The target is a four helix bundle protein from Bdellovibrionota.

Target sequence: MKSTKVYSDCYQAAIQIFHRTKSFPKALRPTLGRKIEEASLNCLLSVRKAGVTKASVRLRHLYSASESLDEIRTLIQFSRDMQALNVAGFSEITTLTKEIGKEIGGFIRFERKNAHPES

Sequence of the starting binder, the first template: MEGLSEEAEEYFKEIVKPYLEKIGVDGEEIYKKFLKLSPSEKYDFIKKIFFAISLEEVKKLVEKLAKR

All structures and binding outcomes described here come from computational prediction; no assay has measured any of them.

The first mutant carries isoleucine 49 to phenylalanine, in the binder's third helix. The sequence containing this substitution is predicted to bind the target far more loosely. In the template, Ile49 sits at the edge of the interface, only just reaching the target's Thr4. In the mutant, the model cannot place Phe49 reliably against the target, so no new contact can be described. With so little contact beforehand, the old interactions do not explain the size of the loss. The template stays as it is; only a mutant predicted to bind more tightly replaces it.

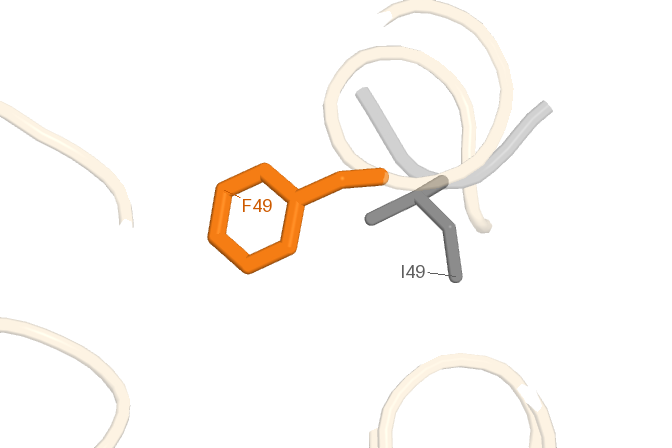
Isoleucine 49 to phenylalanine, with the old side chain in gray and the new one in orange; target residues would be blue, but none lies close enough to be drawn. Each close-up shows one of several predicted models, with close polar atoms joined by dashes; the text counts only contacts that most of the models share.

The next mutant carries isoleucine 53 to arginine, in the loop after the third helix. The substitution is predicted to weaken binding greatly. Ile53 packs against the target's Tyr7 and Arg48 in the template, whereas Arg53 has no reliably modelled position in the mutant. One possible cost is charge: arginine brings a second positive group towards the target's Arg48. The template is kept.

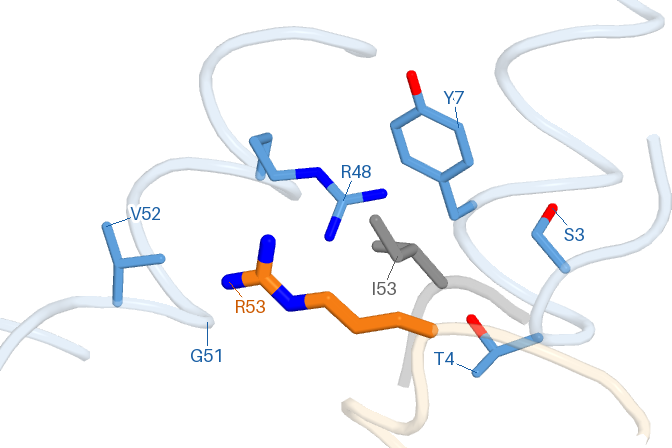
Isoleucine 53 to arginine, shown with the target's Ser3, Thr4, Tyr7, Arg48, Gly51 and Val52.

Another mutant combines isoleucine 15 to lysine, in the first helix, with isoleucine 53 to arginine. In this double variant, the interaction with the target is predicted to be strengthened. Arg53 now packs on the target's Tyr7 and Arg48, as Ile53 did, despite the like charge of Arg48. Residue 15 has no steady target contact before or after, while the binder's Tyr19 gains packing on the target's Lys5. Arginine's long side chain probably offers enough hydrocarbon surface to keep the old contacts. Arg53 alone fares poorly in the prediction, so the gain belongs to the pair, and the contacts do not show how Lys15 helps. Both substitutions enter the template.

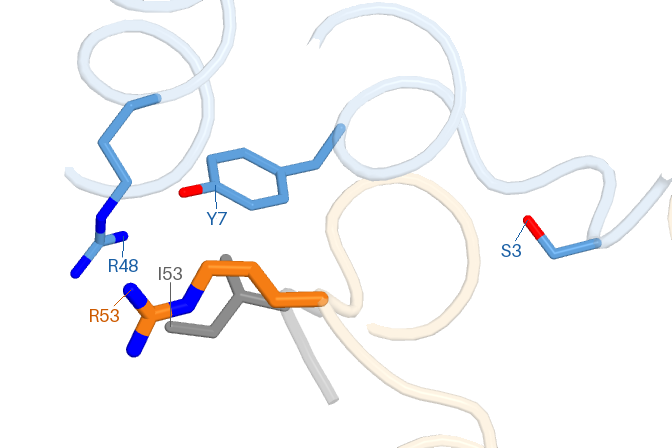
Isoleucine 53 to arginine in the double mutant, shown with the target's Ser3, Tyr7 and Arg48.

The following mutant has phenylalanine 51 to tyrosine, in the third helix. The sequence containing it is predicted to bind the target far more loosely. Phe51 lies among the target's Val47, Ala50, Gly51, Arg58, Leu62 and Phe107. Tyr51 keeps Ala50, Gly51, Arg58 and Phe107 but loses Val47 and Leu62, and the binder's Lys47 loses its contact with Phe107. The likely reason is polarity: tyrosine adds a hydroxyl group to a ring surrounded largely by nonpolar groups. The template does not change.

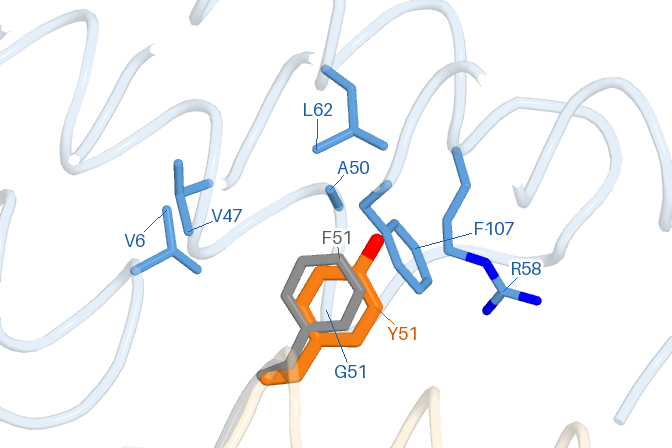
Phenylalanine 51 to tyrosine, shown with the target's Val6, Val47, Ala50, Gly51, Arg58, Leu62 and Phe107.

At the neighboring position, a mutant carries phenylalanine 50 to glycine. This substitution is predicted to weaken binding greatly. Phe50 packs on the target's Val6, Glu103 and Phe107, and the model finds no dependable placement for Gly50. Glycine has no side chain with which to fill the space left by the ring, which probably accounts for much of the loss. Phe50 remains in the template.

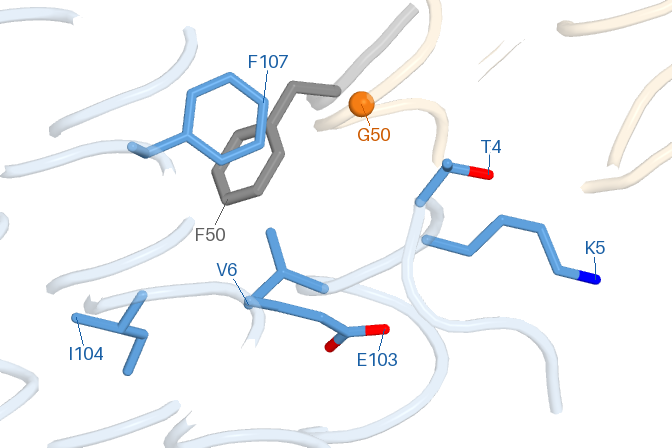
Phenylalanine 50 to glycine, shown with the target's Thr4, Lys5, Val6, Glu103, Ile104 and Phe107.

The next double mutant joins lysine 47 to tyrosine, in the third helix, with valine 58 to glutamate, in the fourth. In this variant, the interaction with the target is predicted to be weakened. Lys47 packs on the target's Arg58 and Phe107, with its positive charge close to that of Arg58. The side chain of Tyr47 keeps Arg58, loses Phe107, and gains packing on Gly51 and a hydrogen bond to that residue's backbone. Glu58 still packs on the target's Lys5, as Val58 does, and carries the opposite charge. These contacts look favorable on paper and do not explain the decline, nor can it be assigned to either substitution. Neither is carried forward.

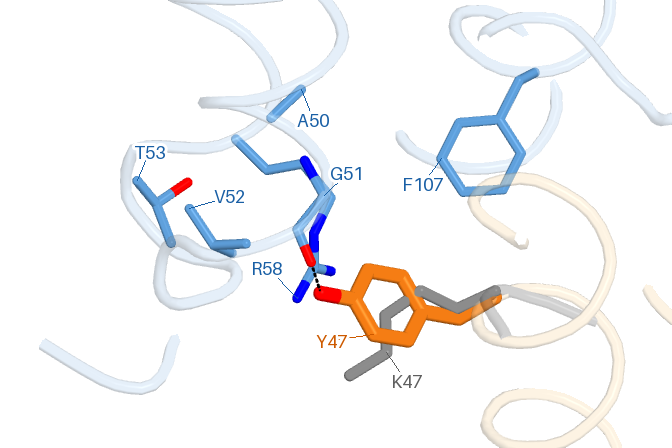
Lysine 47 to tyrosine, shown with the target's Ala50, Gly51, Val52, Thr53, Arg58 and Phe107.

Position 50 is changed again, now with phenylalanine 50 to leucine. The sequence containing this substitution is predicted to bind the target far more loosely. The template's Phe50 touches the target's Val6, Glu103 and Phe107; Leu50, like Gly50, receives no reliable position. Leucine is nonpolar but smaller and not aromatic, which suggests that greasiness alone is insufficient and that the site needs the ring. The template is retained.

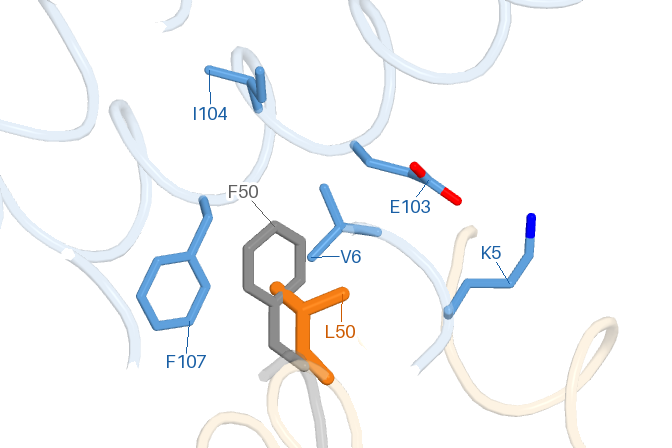
Phenylalanine 50 to leucine, shown with the target's Lys5, Val6, Glu103, Ile104 and Phe107.

In the first helix, a mutant carries glutamate 7 to leucine. The substitution is predicted to have essentially no effect on binding. Glu7 packs on the target's Lys113 and forms a salt bridge with it. Leu7 gives up that charge pairing but packs on Phe110, Lys113 and Asn114, while the binder's Lys47 loses Phe107. Wider nonpolar packing probably offsets the missing salt bridge. With no predicted gain, the template keeps Glu7.

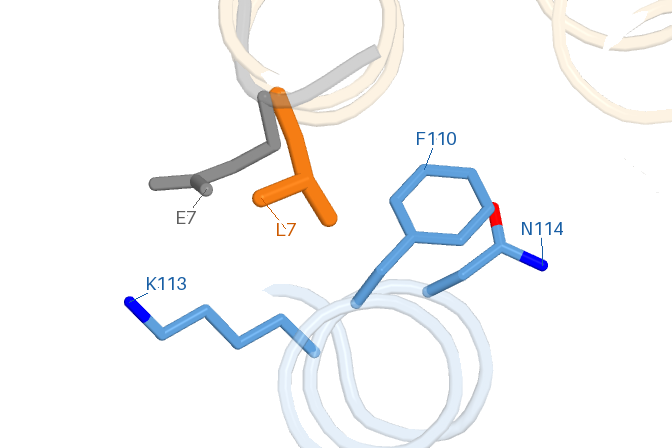
Glutamate 7 to leucine, shown with the target's Phe110, Lys113 and Asn114.

Tyrosine 19 to isoleucine, in the first helix, is then combined with valine 58 to glycine, in the fourth. In this variant, the interaction with the target is predicted to be weakened. Tyr19 packs on the target's Ser3, Thr4 and Lys5, and Val58 also packs on Lys5; neither replacement makes a steady contact. Both new side chains are smaller, so lost reach is a reasonable explanation, although the two effects cannot be separated. The template keeps Tyr19 and Val58.

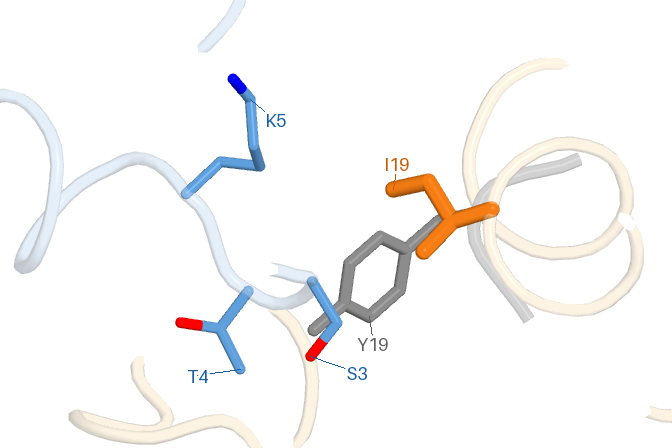
Tyrosine 19 to isoleucine, shown with the target's Ser3, Thr4 and Lys5.

Another pair is leucine 4 to tyrosine, near the start of the first helix, and arginine 53 to histidine, in the loop. The sequence containing both is predicted to bind the target more loosely. Leu4 packs on the target's Asn114; Tyr4 does too, and its side chain adds a hydrogen bond to that residue's backbone. His53 keeps the target's Tyr7 but loses Arg48, perhaps because histidine is shorter than arginine. That lost contact may outweigh the new hydrogen bond, but the pair does not settle the matter. Both positions stay as they are in the template.

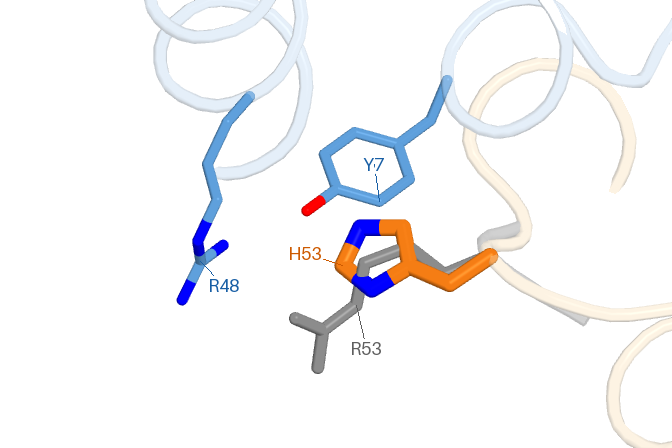
Arginine 53 to histidine, shown with the target's Tyr7 and Arg48.

The next mutant has glutamate 7 to aspartate, in the first helix, and leucine 35 to lysine, in the second. Together, the substitutions are predicted to improve binding. Asp7 preserves the salt bridge with the target's Lys113, adds a hydrogen bond to Asn114, and packs on Phe110 and Asn114 as well as Lys113. Residue 35 has no steady target contact in either form. Elsewhere, Lys15 reaches the target's Ser3, Ile49 packs on Thr4, and the backbone of Arg53 hydrogen-bonds to Ser8; Lys47 loses Phe107. The shorter acid seems to suit this polar edge, but a contribution from Lys35 cannot be excluded. The template now carries both substitutions.

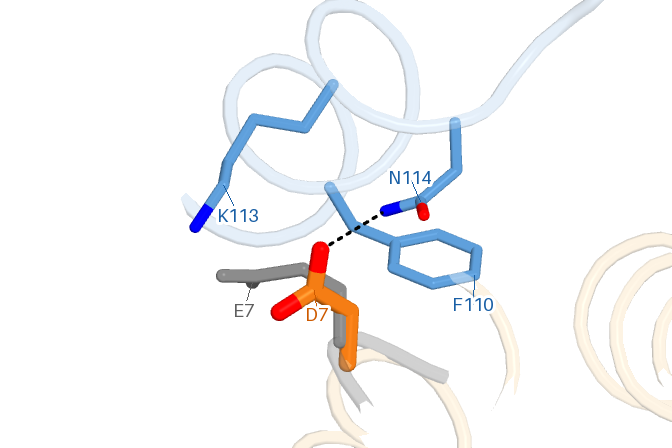
Glutamate 7 to aspartate, shown with the target's Phe110, Lys113 and Asn114.

Isoleucine 49 to phenylalanine returns, this time in the updated template. In this variant, the interaction with the target is predicted to be strengthened. Ile49 packs on the target's Thr4; Phe49 packs instead on Lys5, and its backbone hydrogen-bonds to the same residue. The binder's Phe50 gains Ile104 and Val58 packs on Lys5, at the cost of Lys15's contact with Ser3. The larger ring probably offers Lys5 a broader surface. The same substitution is predicted to be harmful in the starting sequence, so its value depends on the surrounding changes, though the contacts do not reveal which ones matter. Phe49 joins the template.

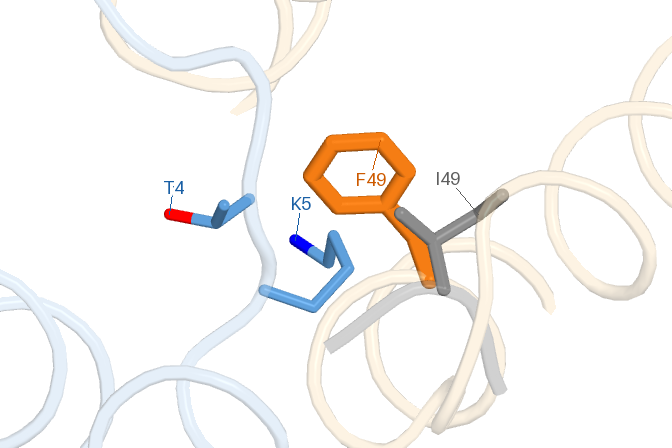
Isoleucine 49 to phenylalanine in the updated template, shown with the target's Thr4 and Lys5.

A further mutant pairs phenylalanine 49 to tyrosine with phenylalanine 51 to leucine, both in the third helix. The sequence containing them is predicted to bind the target far more loosely. Tyr49 loses the packing and backbone hydrogen bond to the target's Lys5. Leu51 keeps Ala50, Gly51 and Arg58 but loses Leu62 and Phe107; Phe50 picks up Leu62, while Tyr43 loses Glu111. Leucine's smaller, nonaromatic side chain probably fills the site around residue 51 less well, but Tyr49 may share the blame. The template keeps both phenylalanines.

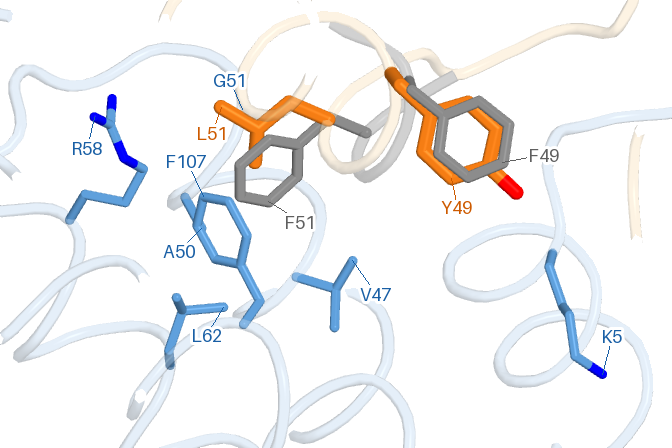
Phenylalanine 49 to tyrosine and phenylalanine 51 to leucine, shown with the target's Lys5, Val47, Ala50, Gly51, Arg58, Leu62 and Phe107.

Lysine 47 to tryptophan follows, again in the third helix. This substitution is predicted to weaken binding greatly. Lys47 packs on the target's Arg58 despite their like charges, and Trp47 still packs there. The only other listed change is the loss of Tyr43's contact with the target's Ser119. Tryptophan's bulk may fit poorly at this position, but the contacts alone do not account for so large an effect. Lys47 stays.

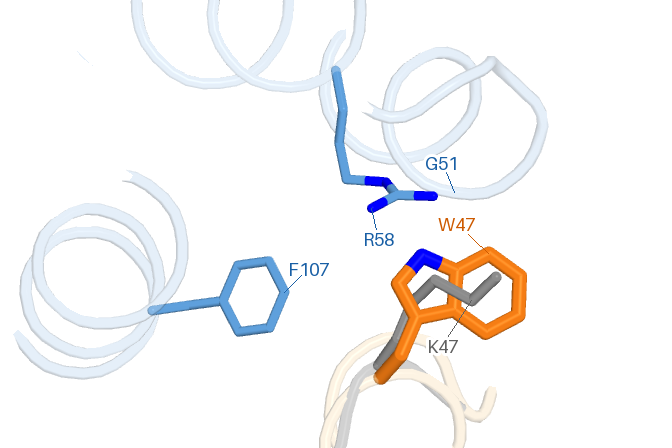
Lysine 47 to tryptophan, shown with the target's Gly51, Arg58 and Phe107.

The next mutant restores two original residues through lysine 15 to isoleucine and arginine 53 to isoleucine. In this variant, the interaction with the target is predicted to be weakened. Lys15 only grazes the target's Lys102, and Ile15 has no steady contact. Ile53 retains Tyr7 but not Arg48, and the binder's Tyr43 loses Glu111. Isoleucine's shorter reach may explain the loss at Arg48, though the starting binder's Ile53 does touch that residue. The template keeps the lysine and arginine as a pair.

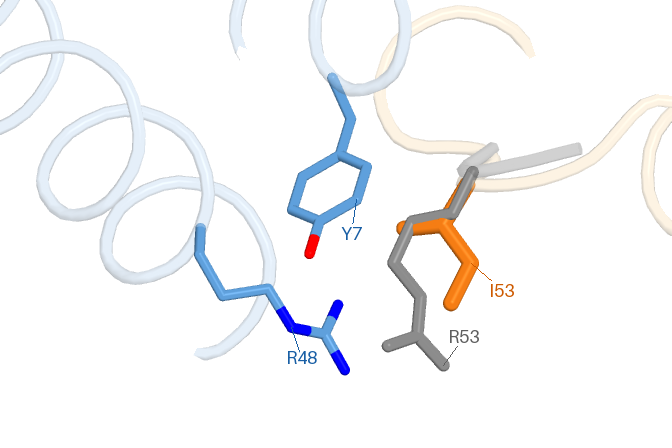
Arginine 53 to isoleucine, shown with the target's Tyr7 and Arg48.

Alanine 8 to methionine, in the first helix, is paired with isoleucine 46 to tryptophan, in the third. The sequence containing both is predicted to bind the target far more loosely. Ala8 packs on the target's Phe110, and Ile46 on Phe107 and Phe110. Neither new side chain is placed reliably. Because both replacements are larger and their predecessors share Phe110, crowding is a plausible cause, but the contribution of each is unknown. The template is unchanged.

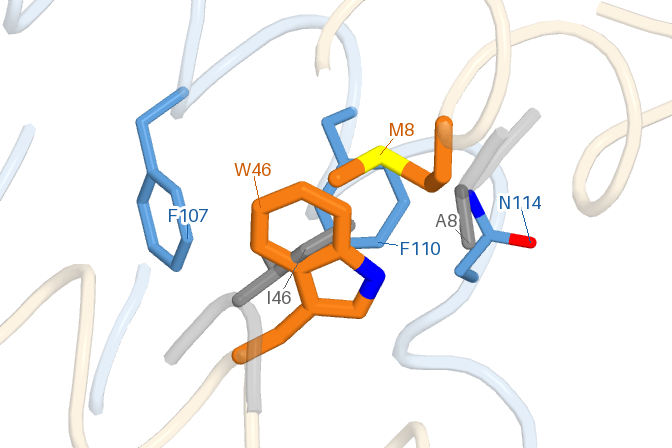
Alanine 8 to methionine and isoleucine 46 to tryptophan, with the mutant laid onto the template's pose and the target's Phe107, Phe110 and Asn114 shown.

Another mutant combines tyrosine 11 to valine, in the first helix, with tyrosine 43 to phenylalanine, in the third. The two substitutions are predicted to weaken binding greatly. Val11 keeps the target's Phe110 but loses Phe107. Tyr43 hydrogen-bonds to the target's Arg58 and Glu111; Phe43, lacking a hydroxyl group, cannot, although it still packs on Phe110, Glu111 and Asn114 and gains Ala115. The binder also shifts on the target: Leu4 and Asp7 lose Phe110, and Tyr19 loses Thr4. Missing hydrogen bonds and reduced aromatic packing both offer reasons, and the pair does not separate them. Both tyrosines stay.

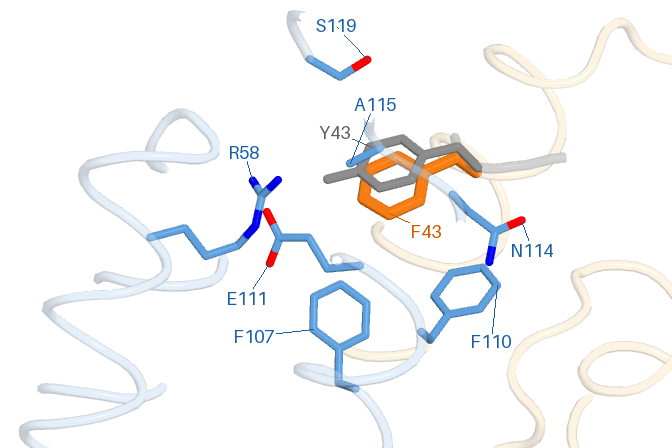
Tyrosine 43 to phenylalanine, shown with the target's Arg58, Phe107, Phe110, Glu111, Asn114, Ala115 and Ser119.

Lysine 15 to methionine, in the first helix, is combined with alanine 52 to leucine, in the loop after the third. In this variant, the interaction with the target is predicted to be greatly weakened. Met15 packs on the target's Lys102 and Glu103, which Lys15 hardly engages, and Tyr11 gains Gly106. Leu52, however, has no steady contact, where Ala52 lightly touches Lys5 and Tyr7. Lys47 loses Arg58, Phe49 loses Lys5, and Phe51 loses Leu62. The new packing around residue 15 apparently does not compensate for these losses, whichever substitution causes them. Neither is adopted.

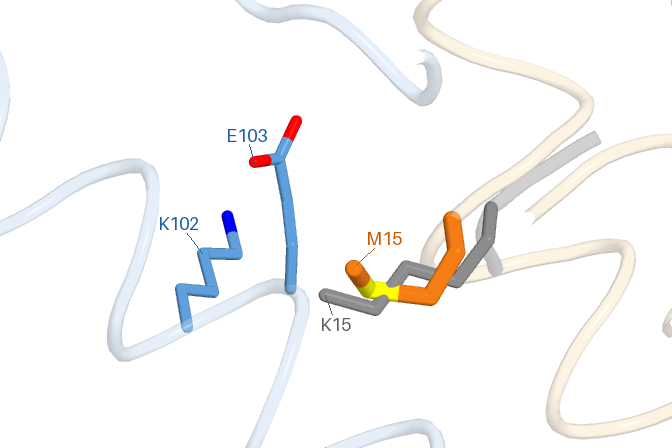
Lysine 15 to methionine, shown with the target's Lys102 and Glu103.

The best design overall is therefore the template carrying Asp7, Lys15, Lys35, Phe49 and Arg53. It is predicted to bind far more tightly than the starting binder, and its interface is modelled with confidence.

Sequence of the best design: MEGLSEDAEEYFKEKVKPYLEKIGVDGEEIYKKFKKLSPSEKYDFIKKFFFARSLEEVKKLVEKLAKR

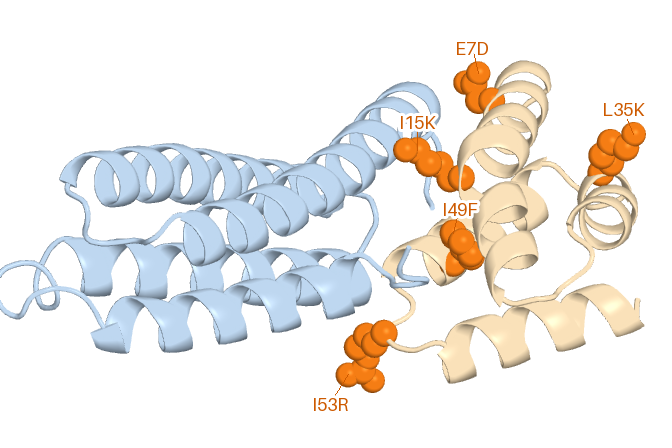
The whole complex, with the target in pale blue, the binder in pale orange and the side chains that differ from the starting binder as orange spheres.

For this target, the predictions favor a binder whose third helix supplies an aromatic core. Position 50 needs phenylalanine, since both glycine and leucine fare much worse. Position 51 also favors phenylalanine: tyrosine alone is strongly disfavored, and leucine fares badly in a pair. Phenylalanine at 49 helps only in the updated template. Tyrosines at 11 and 43 appear valuable, the latter for both packing and hydrogen bonding, though they are tested only together. Small alanine at 8 and medium-sized isoleucine at 46 seem preferable to bulkier replacements, again on the evidence of one pair.

Around this core, the predictions favor a short acid at 7, facing the target's Lys113 and Asn114, although leucine matches glutamate there and aspartate's gain comes alongside Lys35. Arginine at 53 works with Lys15, not by itself in the starting binder. Lysine is the safest choice at 47, where tryptophan is strongly disfavored and tyrosine declines in a pair. Leu4, Tyr19 and Val58 supply useful edge contacts, but their separate worth is unresolved. What to avoid is shrinking the central aromatics, adding polarity at 51, or placing large rings at 47. A new contact is not sufficient in itself: several mutants gain one and are still predicted to bind less tightly.